The starting design is a nanobody (VHH) directed at a DUF4160 domain-containing protein from Burkholderiales, modelled against a largely helical patch of that target. All structures here are computed rather than measured, and so is every judgment of whether a change raises, lowers or preserves binding.

Target: MKPKIAWVILNMPAVLPPFRAWRIVIYPNDHRPPHVHVLGVEEHARFELLCDLARVKLYSQKGFTLQQLRQLAAYLTRHIGQLCQQWENIHG

Starting nanobody: QVQLQESGGGLVQPGGSLRLSCAASGSISDLFLIGWYRQVPGKERELVATIYKSGRTNFADSARGRFTISRGNAKNTVYLQMNNLKPEDTAVYYCWSLGGGYGSGDTWGQGTQVTVSS

Predicted structure:
Amino acid sequence: MKPKIAWVILNMPAVLPPFRAWRIVIYPNDHRPPHVHVLGVEEHARFELLCDLARVKLYSQKGFTLQQLRQLAAYLTRHIGQLCQQWENIHG
Amino acid sequence: QVQLQESGGGLVQPGGSLRLSCAASGSISDLFLIGWYRQVPGKERELVATIYKSGRTNFADSARGRFTISRGNAKNTVYLQMNNLKPEDTAVYYCWSLGGGYGSGDTWGQGTQVTVSS
Repeated sequence: MKPKIAWVILNMPAVLPPFRAWRIVIYPNDHRPPHVHVLGVEEHARFELLCDLARVKLYSQKGFTLQQLRQLAAYLTRHIGQLCQQWENIHG
Repeated sequence: QVQLQESGGGLVQPGGSLRLSCAASGSISDLFLIGWYRQVPGKERELVATIYKSGRTNFADSARGRFTISRGNAKNTVYLQMNNLKPEDTAVYYCWSLGGGYGSGDTWGQGTQVTVSS
């Protein structure tokens, strides 16, 4: 993997303020279904955006505790409209 | 804040049709997703149909093939055309929307009763 690609990913603007130093991002070259990435130093999660239901669904994760995942899901759900709009702006 | 006002509910015989309308007003520049849920007393609200700003639509299995959803031209109105209505479609129908602004979430209308009965 080229450093340019990793550098671009690391420098992409987050779609929400960080939650406990975890960045919330949408990659421009991802595919459907709509989802977001949550990135920490050692942690990574992908949450599907169920926009029609105003909810999120955990798709995959590494490094998070169950409590952290519940807190993340709550935070993402509170901002579901913004996340879904940003997905549509990028991928729509 | 977004306000949603439903209209078009009523009493109809099985096999009949109704057209529900939802007018959105207020802080509507961020609205990108609008649609309809319904609720039978004692049960959870369930999705019926949605339409995106792009025109893309989604339907619950119970509605697919019988209902259509559309936006009015350049206006903040969404229509649910319900055909071949069945007694099982009896419910309060709520307009629902999702805005994309920071801190925005979903918004519900007040509901309109649809009753399918002989």

Numbering runs sequentially along each chain, without an antibody numbering scheme. The target's D52 takes hydrogen bonds from the binder's T50, Y52 and N58, while binder Y37 bonds to its backbone and W96 packs against it. Binder F32 and L98 lie on the target helix carrying G81 and C84. Binder L33 meets target C51, L47 meets target L53, and Y102 reaches target P17, H79 and Q82. Binder R56 forms a salt bridge with target E88, close to the like charge of target R32.

Each change is made in the binder and compared with the baseline, the best design so far.

## Variant 1

Problem: Is predicted binding impaired by F32Y with Y102Q?

Solution: Yes, it is impaired in the model. In CDR1, tyrosine keeps the packing on target C84, Q85 and E88 and trades G81 for C51. In CDR3, glutamine only grazes target Q82, where the ring also covered P17 and H79. That lost surface is a plausible cost, though the changes are not separated.

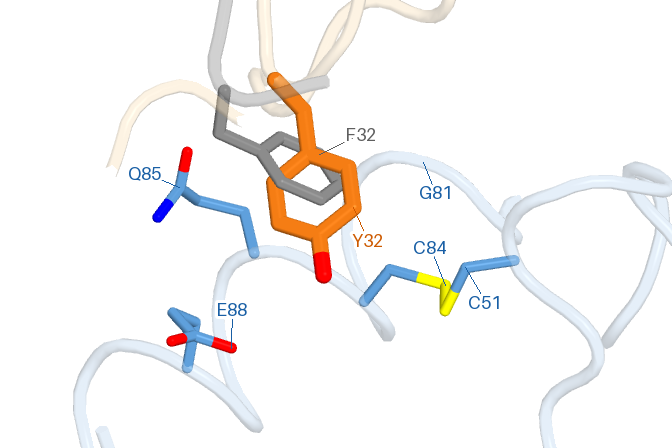
F32Y near target C51, G81, C84, Q85 and E88, with the old side chain gray, the new one orange and the target's residues blue. Only one of the repeated predictions is pictured each time, with dashes for its possible hydrogen bonds; some don't hold up in repeat predictions, and the text doesn't count them.

## Variant 2

Problem: Claim: G100F with Y102R makes a better predicted binder than the baseline. Agree or disagree?

Solution: Disagree; it is predicted to bind worse. Phenylalanine packs on target G81 and Q85, which the CDR3 glycine only brushed. But R102 finds no lasting partner, and binder F32 and L98 each lose some hold on the helix. The added ring apparently cannot repay these losses.

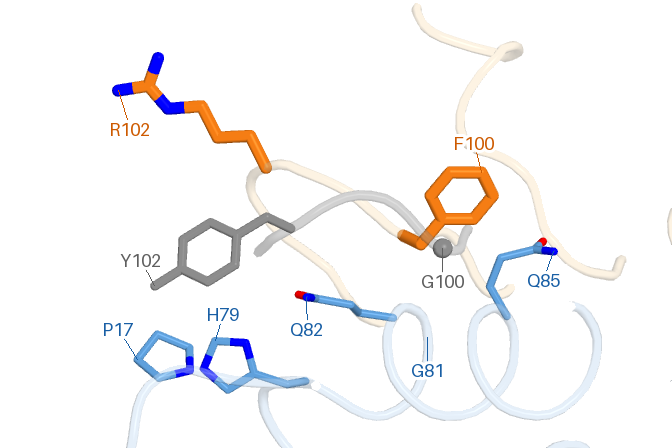
G100F and Y102R with target P17, H79, G81, Q82 and Q85.

## Variant 3

Problem: Are D30F and F32Y bad news for predicted binding?

Solution: Yes, modelled binding suffers. Binder D30 had only skimmed target Q85, and F30 makes no consistent contact, so its hydrophobic ring is probably wasted. Y32 again gives up target G81, and binder L98 loses target C84.

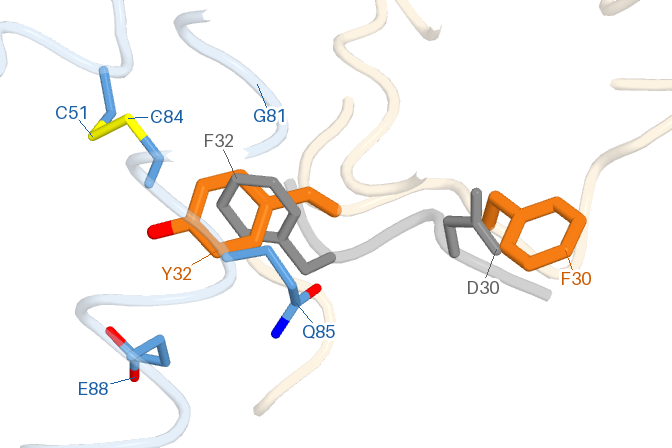
F32Y and D30F with target C51, G81, C84, Q85 and E88.

## Variant 4

Problem: Does S104P tend to improve or spoil predicted binding?

Solution: It tends to improve it in the model. The CDR3 serine hardly reached target R78 and G81; proline packs on R78 and forms a backbone-to-backbone hydrogen bond with G81. Proline restricts the backbone and may steady a glycine-rich loop. The gain comes even though binder Y102 loses its packing. S104P enters the baseline.

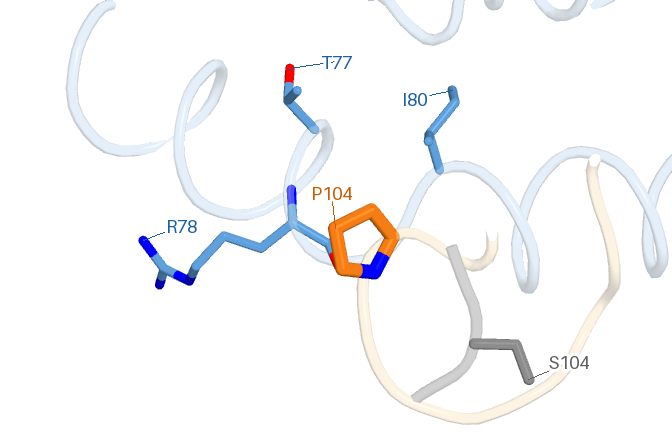
S104P near target T77, R78 and I80, with the old binder laid onto the new pose.

## Variant 5

Problem: Do Y52F, L98D, G100Y and Y102S together impair predicted binding?

Solution: Yes, severely: no reliable bound arrangement emerges from the calculation. Y52F removes the hydroxyl available to bond with target D52. L98D puts a charge where leucine lay on target C51, G81 and C84, a patch that offers it no countercharge. Either could hurt, and the changes at lightly engaged binder positions 100 and 102 cannot be excused.

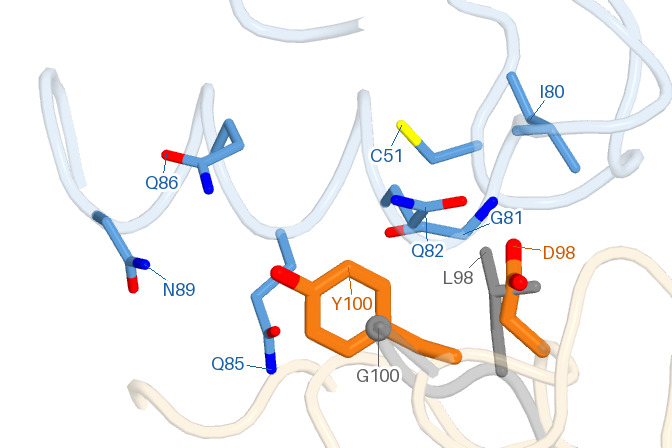
L98D and G100Y laid onto the earlier pose, near target C51, G81, Q82 and Q85.

## Variant 6

Problem: Claim: combining D30T, F32I, L33I and G99K improves on the baseline's predicted binding. Agree or disagree?

Solution: Agree, it is predicted to bind better. The CDR1 isoleucines keep their predecessors' contacts, I32 on target C84, Q85 and E88 and I33 on target C51, so position 32 needs no ring. T30 gives up a backbone hydrogen bond to target Q85, and K99 just brushes target G81.

Binder G101 now bonds through its backbone to target Q82 and Q85, while P104 loses its hold on target R78 and G81. A resettled CDR3 may explain the gain, but no single change can claim it. All four join the baseline.

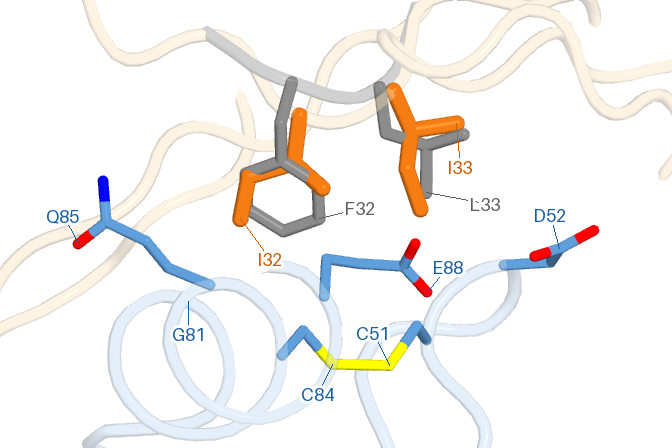
F32I and L33I with target C51, D52, G81, C84, Q85 and E88.

## Variant 7

Problem: Is W96H with G100Q bad news for predicted binding?

Solution: Yes, computed binding falls sharply. Tryptophan at the start of CDR3 packed on target D52, which the smaller histidine scarcely reaches. Q100 gains packing on target Q85, but binder G101 loses its hydrogen bond to that residue. Both changes are suspects.

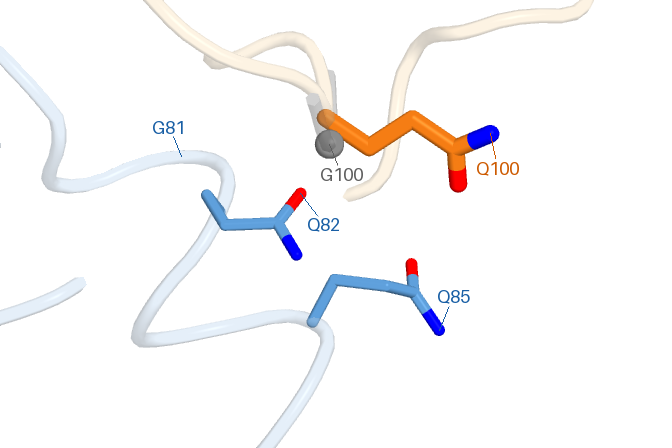
G100Q with target G81, Q82 and Q85.

## Variant 8

Problem: Does W96N alone tend to improve or spoil predicted binding?

Solution: It spoils it badly, and the model cannot place the binder with confidence. This time the tryptophan is isolated. A small polar amide probably cannot replace its broad ring against target D52, and the ring may also support the binder's own loop.

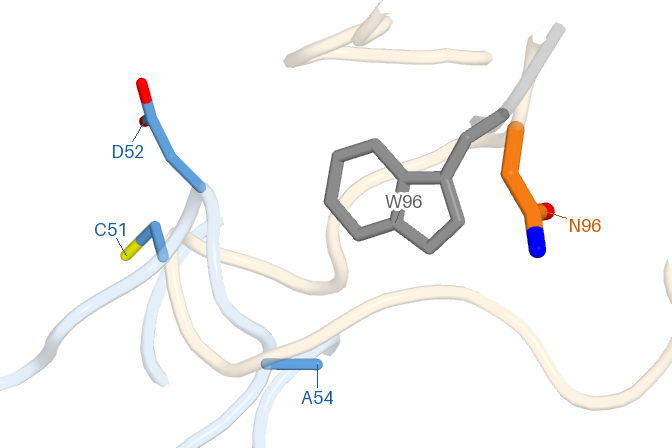
W96N laid onto the earlier pose, near target C51, D52 and A54.

## Variant 9

Problem: Is predicted binding impaired by T30K, I32V, Y102I and G103R?

Solution: Yes, it is predicted to weaken. K30 stays marginal, and the shorter V32 loses target E88. In this baseline, binder Y102 packs on target L16, P17, H79 and Q82, whereas isoleucine only grazes the last two. G103R exchanges a backbone hydrogen bond to target H79 for a positive charge near target R78, which is likely repulsive.

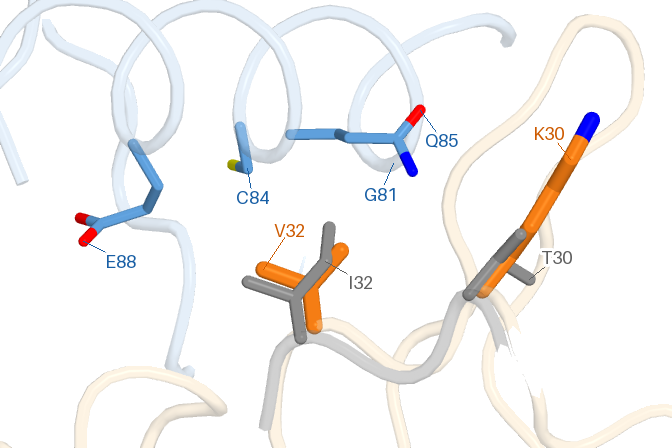
I32V and T30K with target G81, C84, Q85 and E88.

## Variant 10

Problem: Claim: the T50I, G100P variant is a better predicted binder than the baseline. Agree or disagree?

Solution: Disagree; it is predicted to be far worse, with no trustworthy pose. In CDR2, isoleucine lacks the hydroxyl that threonine offered target D52. Proline at 100 may distort the backbone beside binder G101, which bonds to the target helix.

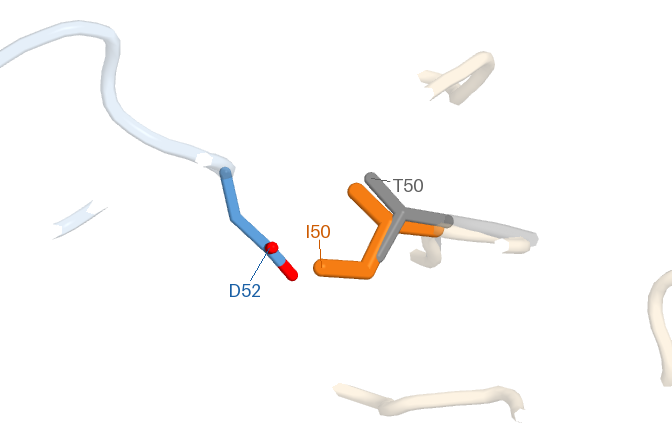
T50I laid onto the earlier pose, beside target D52.

## Variant 11

Problem: Are R56E, L98M, G101N and G103V bad news for predicted binding?

Solution: Yes, very bad: the calculation finds no convincing complex. R56E turns the CDR2 partner of target E88 into a like charge. L98M alters a side chain lying on target C51, G81 and C84. Both replaced glycines made backbone hydrogen bonds to the target and may need their flexibility to do so. Blame cannot be divided.

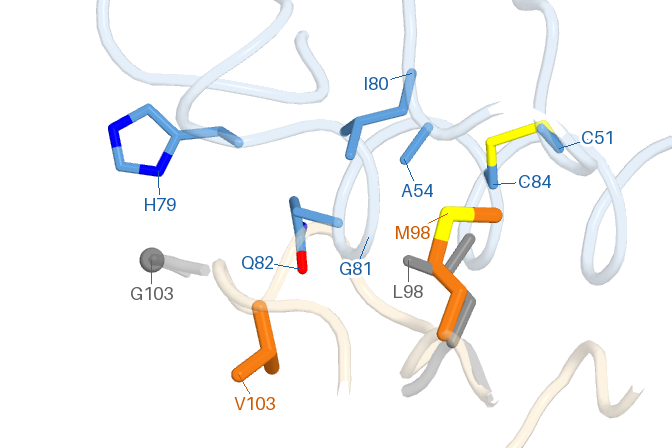
L98M and G103V laid onto the earlier pose, near target C51, H79, G81 and C84.

## Variant 12

Problem: Does G100E tend to improve or spoil predicted binding?

Solution: It spoils it greatly in the model. Yet glutamate packs on and hydrogen-bonds to target Q85, which glycine hardly touched. Binder L98 loses target C51 while Y37 gains target L53, so the contacts do not explain the drop. Since every replacement so far at 100 appears in a poorer variant, the loop may need glycine's backbone freedom.

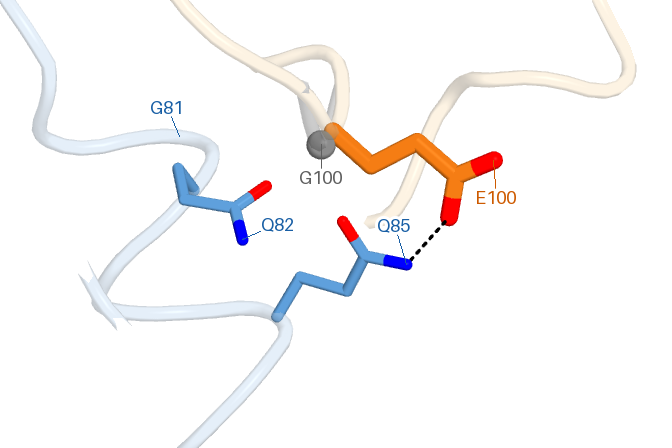
G100E with target G81, Q82 and Q85.

## Variant 13

Problem: Is predicted binding impaired by T50I alone?

Solution: Yes, it is impaired in the model. Isoleucine still packs on target D52 but cannot hydrogen-bond to it, and binder Y52 loses its own bond and packing there. The carboxylate appears to need polar partners. The loss is milder than with G100P added, suggesting that the proline did further harm.

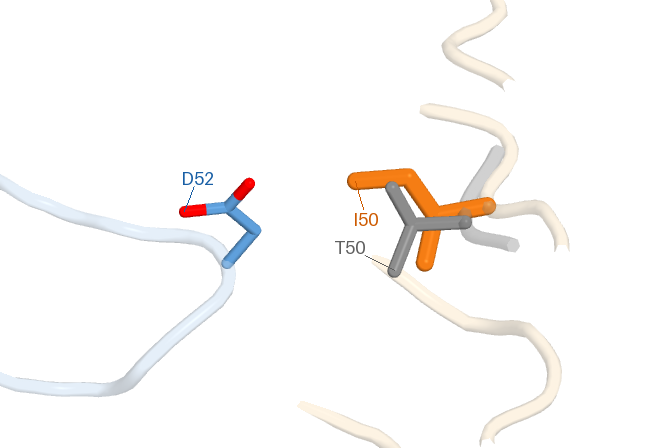
T50I beside target D52.

## Variant 14

Problem: Claim: R56A with Y102N beats the baseline in predicted binding. Agree or disagree?

Solution: Disagree; the prediction is much worse, and the binder's placement becomes uncertain. Alanine removes the like charge near target R32, but also the salt bridge to target E88. Asparagine is probably too small to cover target L16, P17, H79 and Q82 as tyrosine did.

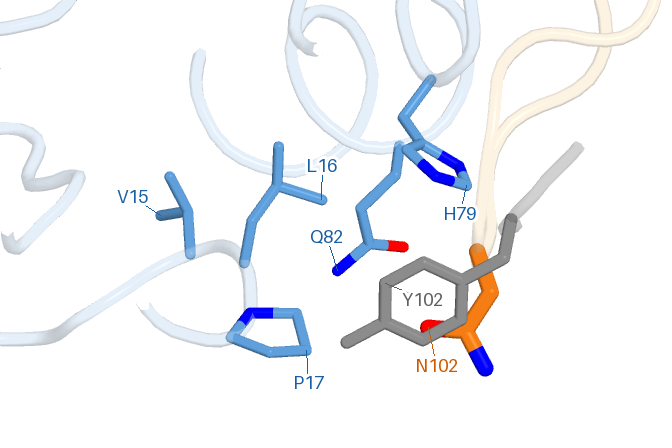
Y102N laid onto the earlier pose, near target V15, L16, P17, H79 and Q82.

## Variant 15

Problem: Are S54T and R56D bad news for predicted binding?

Solution: Yes, modelled binding suffers heavily, with no dependable pose. S54T is a modest change at a CDR2 residue that only skimmed target E88. R56D is the likelier cause, placing an acid by that glutamate. The bridge to target E88 seems to outweigh any repulsion from target R32, although binder R56 is never changed alone.

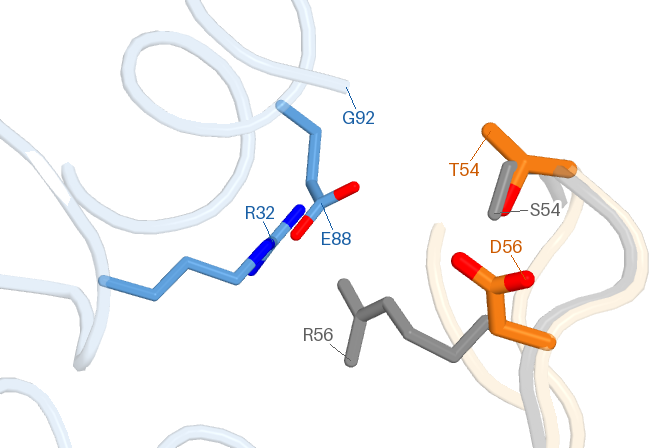
R56D and S54T laid onto the earlier pose, near target R32, E88 and G92.

## Variant 16

Problem: Does G100R with G101A tend to improve or spoil predicted binding?

Solution: It spoils it severely; the model settles on no credible arrangement. Binder G101 held its backbone against target Q82 and Q85. Even a methyl group could disturb so close an approach, and arginine again removes the flexible glycine next door.

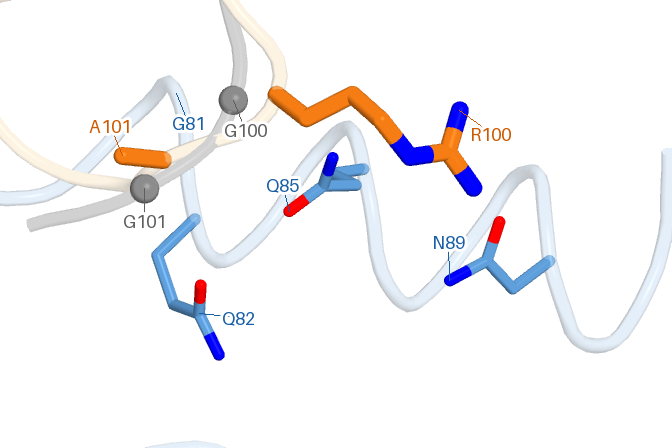
G101A and G100R laid onto the earlier pose, near target G81, Q82, Q85 and N89.

## Variant 17

Problem: Is predicted binding impaired by Y52R with D106E?

Solution: Not at all; it is predicted to be enhanced. In CDR2, arginine replaces tyrosine's hydrogen bond and packing with a salt bridge to target D52. In CDR3, the longer E106 packs on target A54, which aspartate scarcely reached. Binder L47 regains target L53, while L98 loses target C51 and C84. Charge pairing is an attractive explanation, but the changes share the credit, and both enter the baseline.

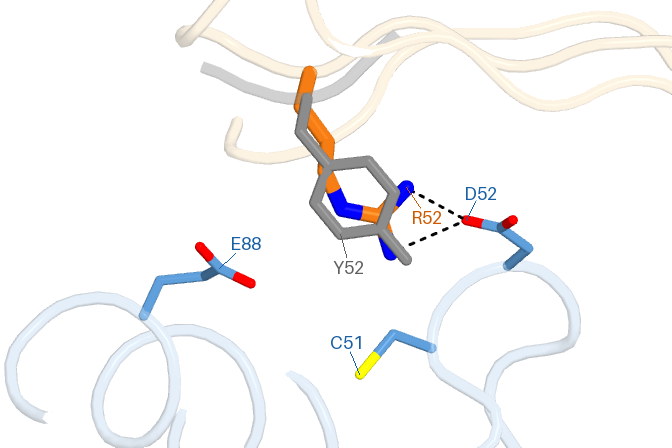
Y52R with target C51, D52 and E88.

## Variant 18

Problem: Claim: R52K with G103Q makes a better predicted binder than the baseline. Agree or disagree?

Solution: Disagree; it is predicted to bind far worse. Lysine keeps the salt bridge to target D52, but Q103 loses glycine's backbone hydrogen bond to target H79 and only grazes target R78. That points toward position 103, though lysine may also be a poorer partner than arginine's broad guanidinium group.

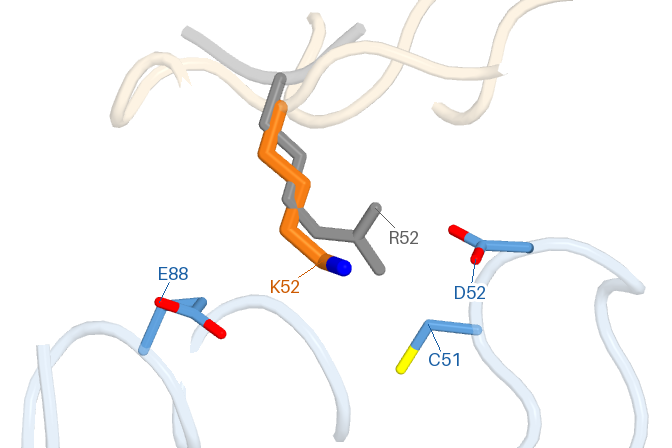
R52K with target C51, D52 and E88.

## What the target wants

The best design is variant 17, predicted to bind far better than the start, with a confidently modelled interface. It carries D30T, F32I, L33I, Y52R, G99K, S104P and D106E.

Final nanobody: QVQLQESGGGLVQPGGSLRLSCAASGSISTLIIIGWYRQVPGKERELVATIRKSGRTNFADSARGRFTISRGNAKNTVYLQMNNLKPEDTAVYYCWSLKGGYGPGETWGQGTQVTVSS

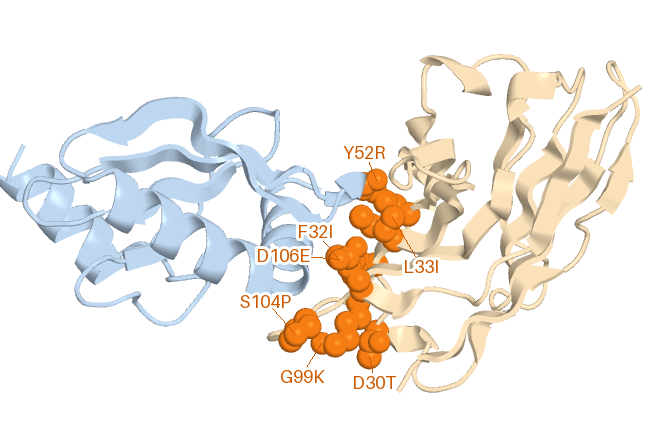
The final complex, with the target pale blue, the binder pale orange and side chains that differ from the start as orange spheres.

The predictions favor surrounding target D52 with polar partners: binder T50 and N58 as hydrogen-bond donors, R52 as a countercharge and Y37 at its backbone, with the large ring of W96 alongside. They also favor a positive side chain at binder 56, facing target E88.

For packing, they favor aliphatic residues at binder 32 and 98 on the target helix, at 33 on target C51 and at 47 on target L53. Binder Y102 covers the target's L16, P17, H79 and Q82, and E106 reaches target A54. In CDR3, the favored pattern is proline at 104 with glycines at 100, 101 and 103, the last two bonding to the helix through their backbone.

The predictions argue against shrinking binder W96, removing the hydroxyl at 50 or putting glutamate at 100. Less directly, since these changes came in combinations, they discourage replacing binder R56, Y102 or those glycines, putting an acid at 98, or bringing positive charge near target R78. An added contact does not guarantee better predicted binding, especially where it costs the loop a glycine.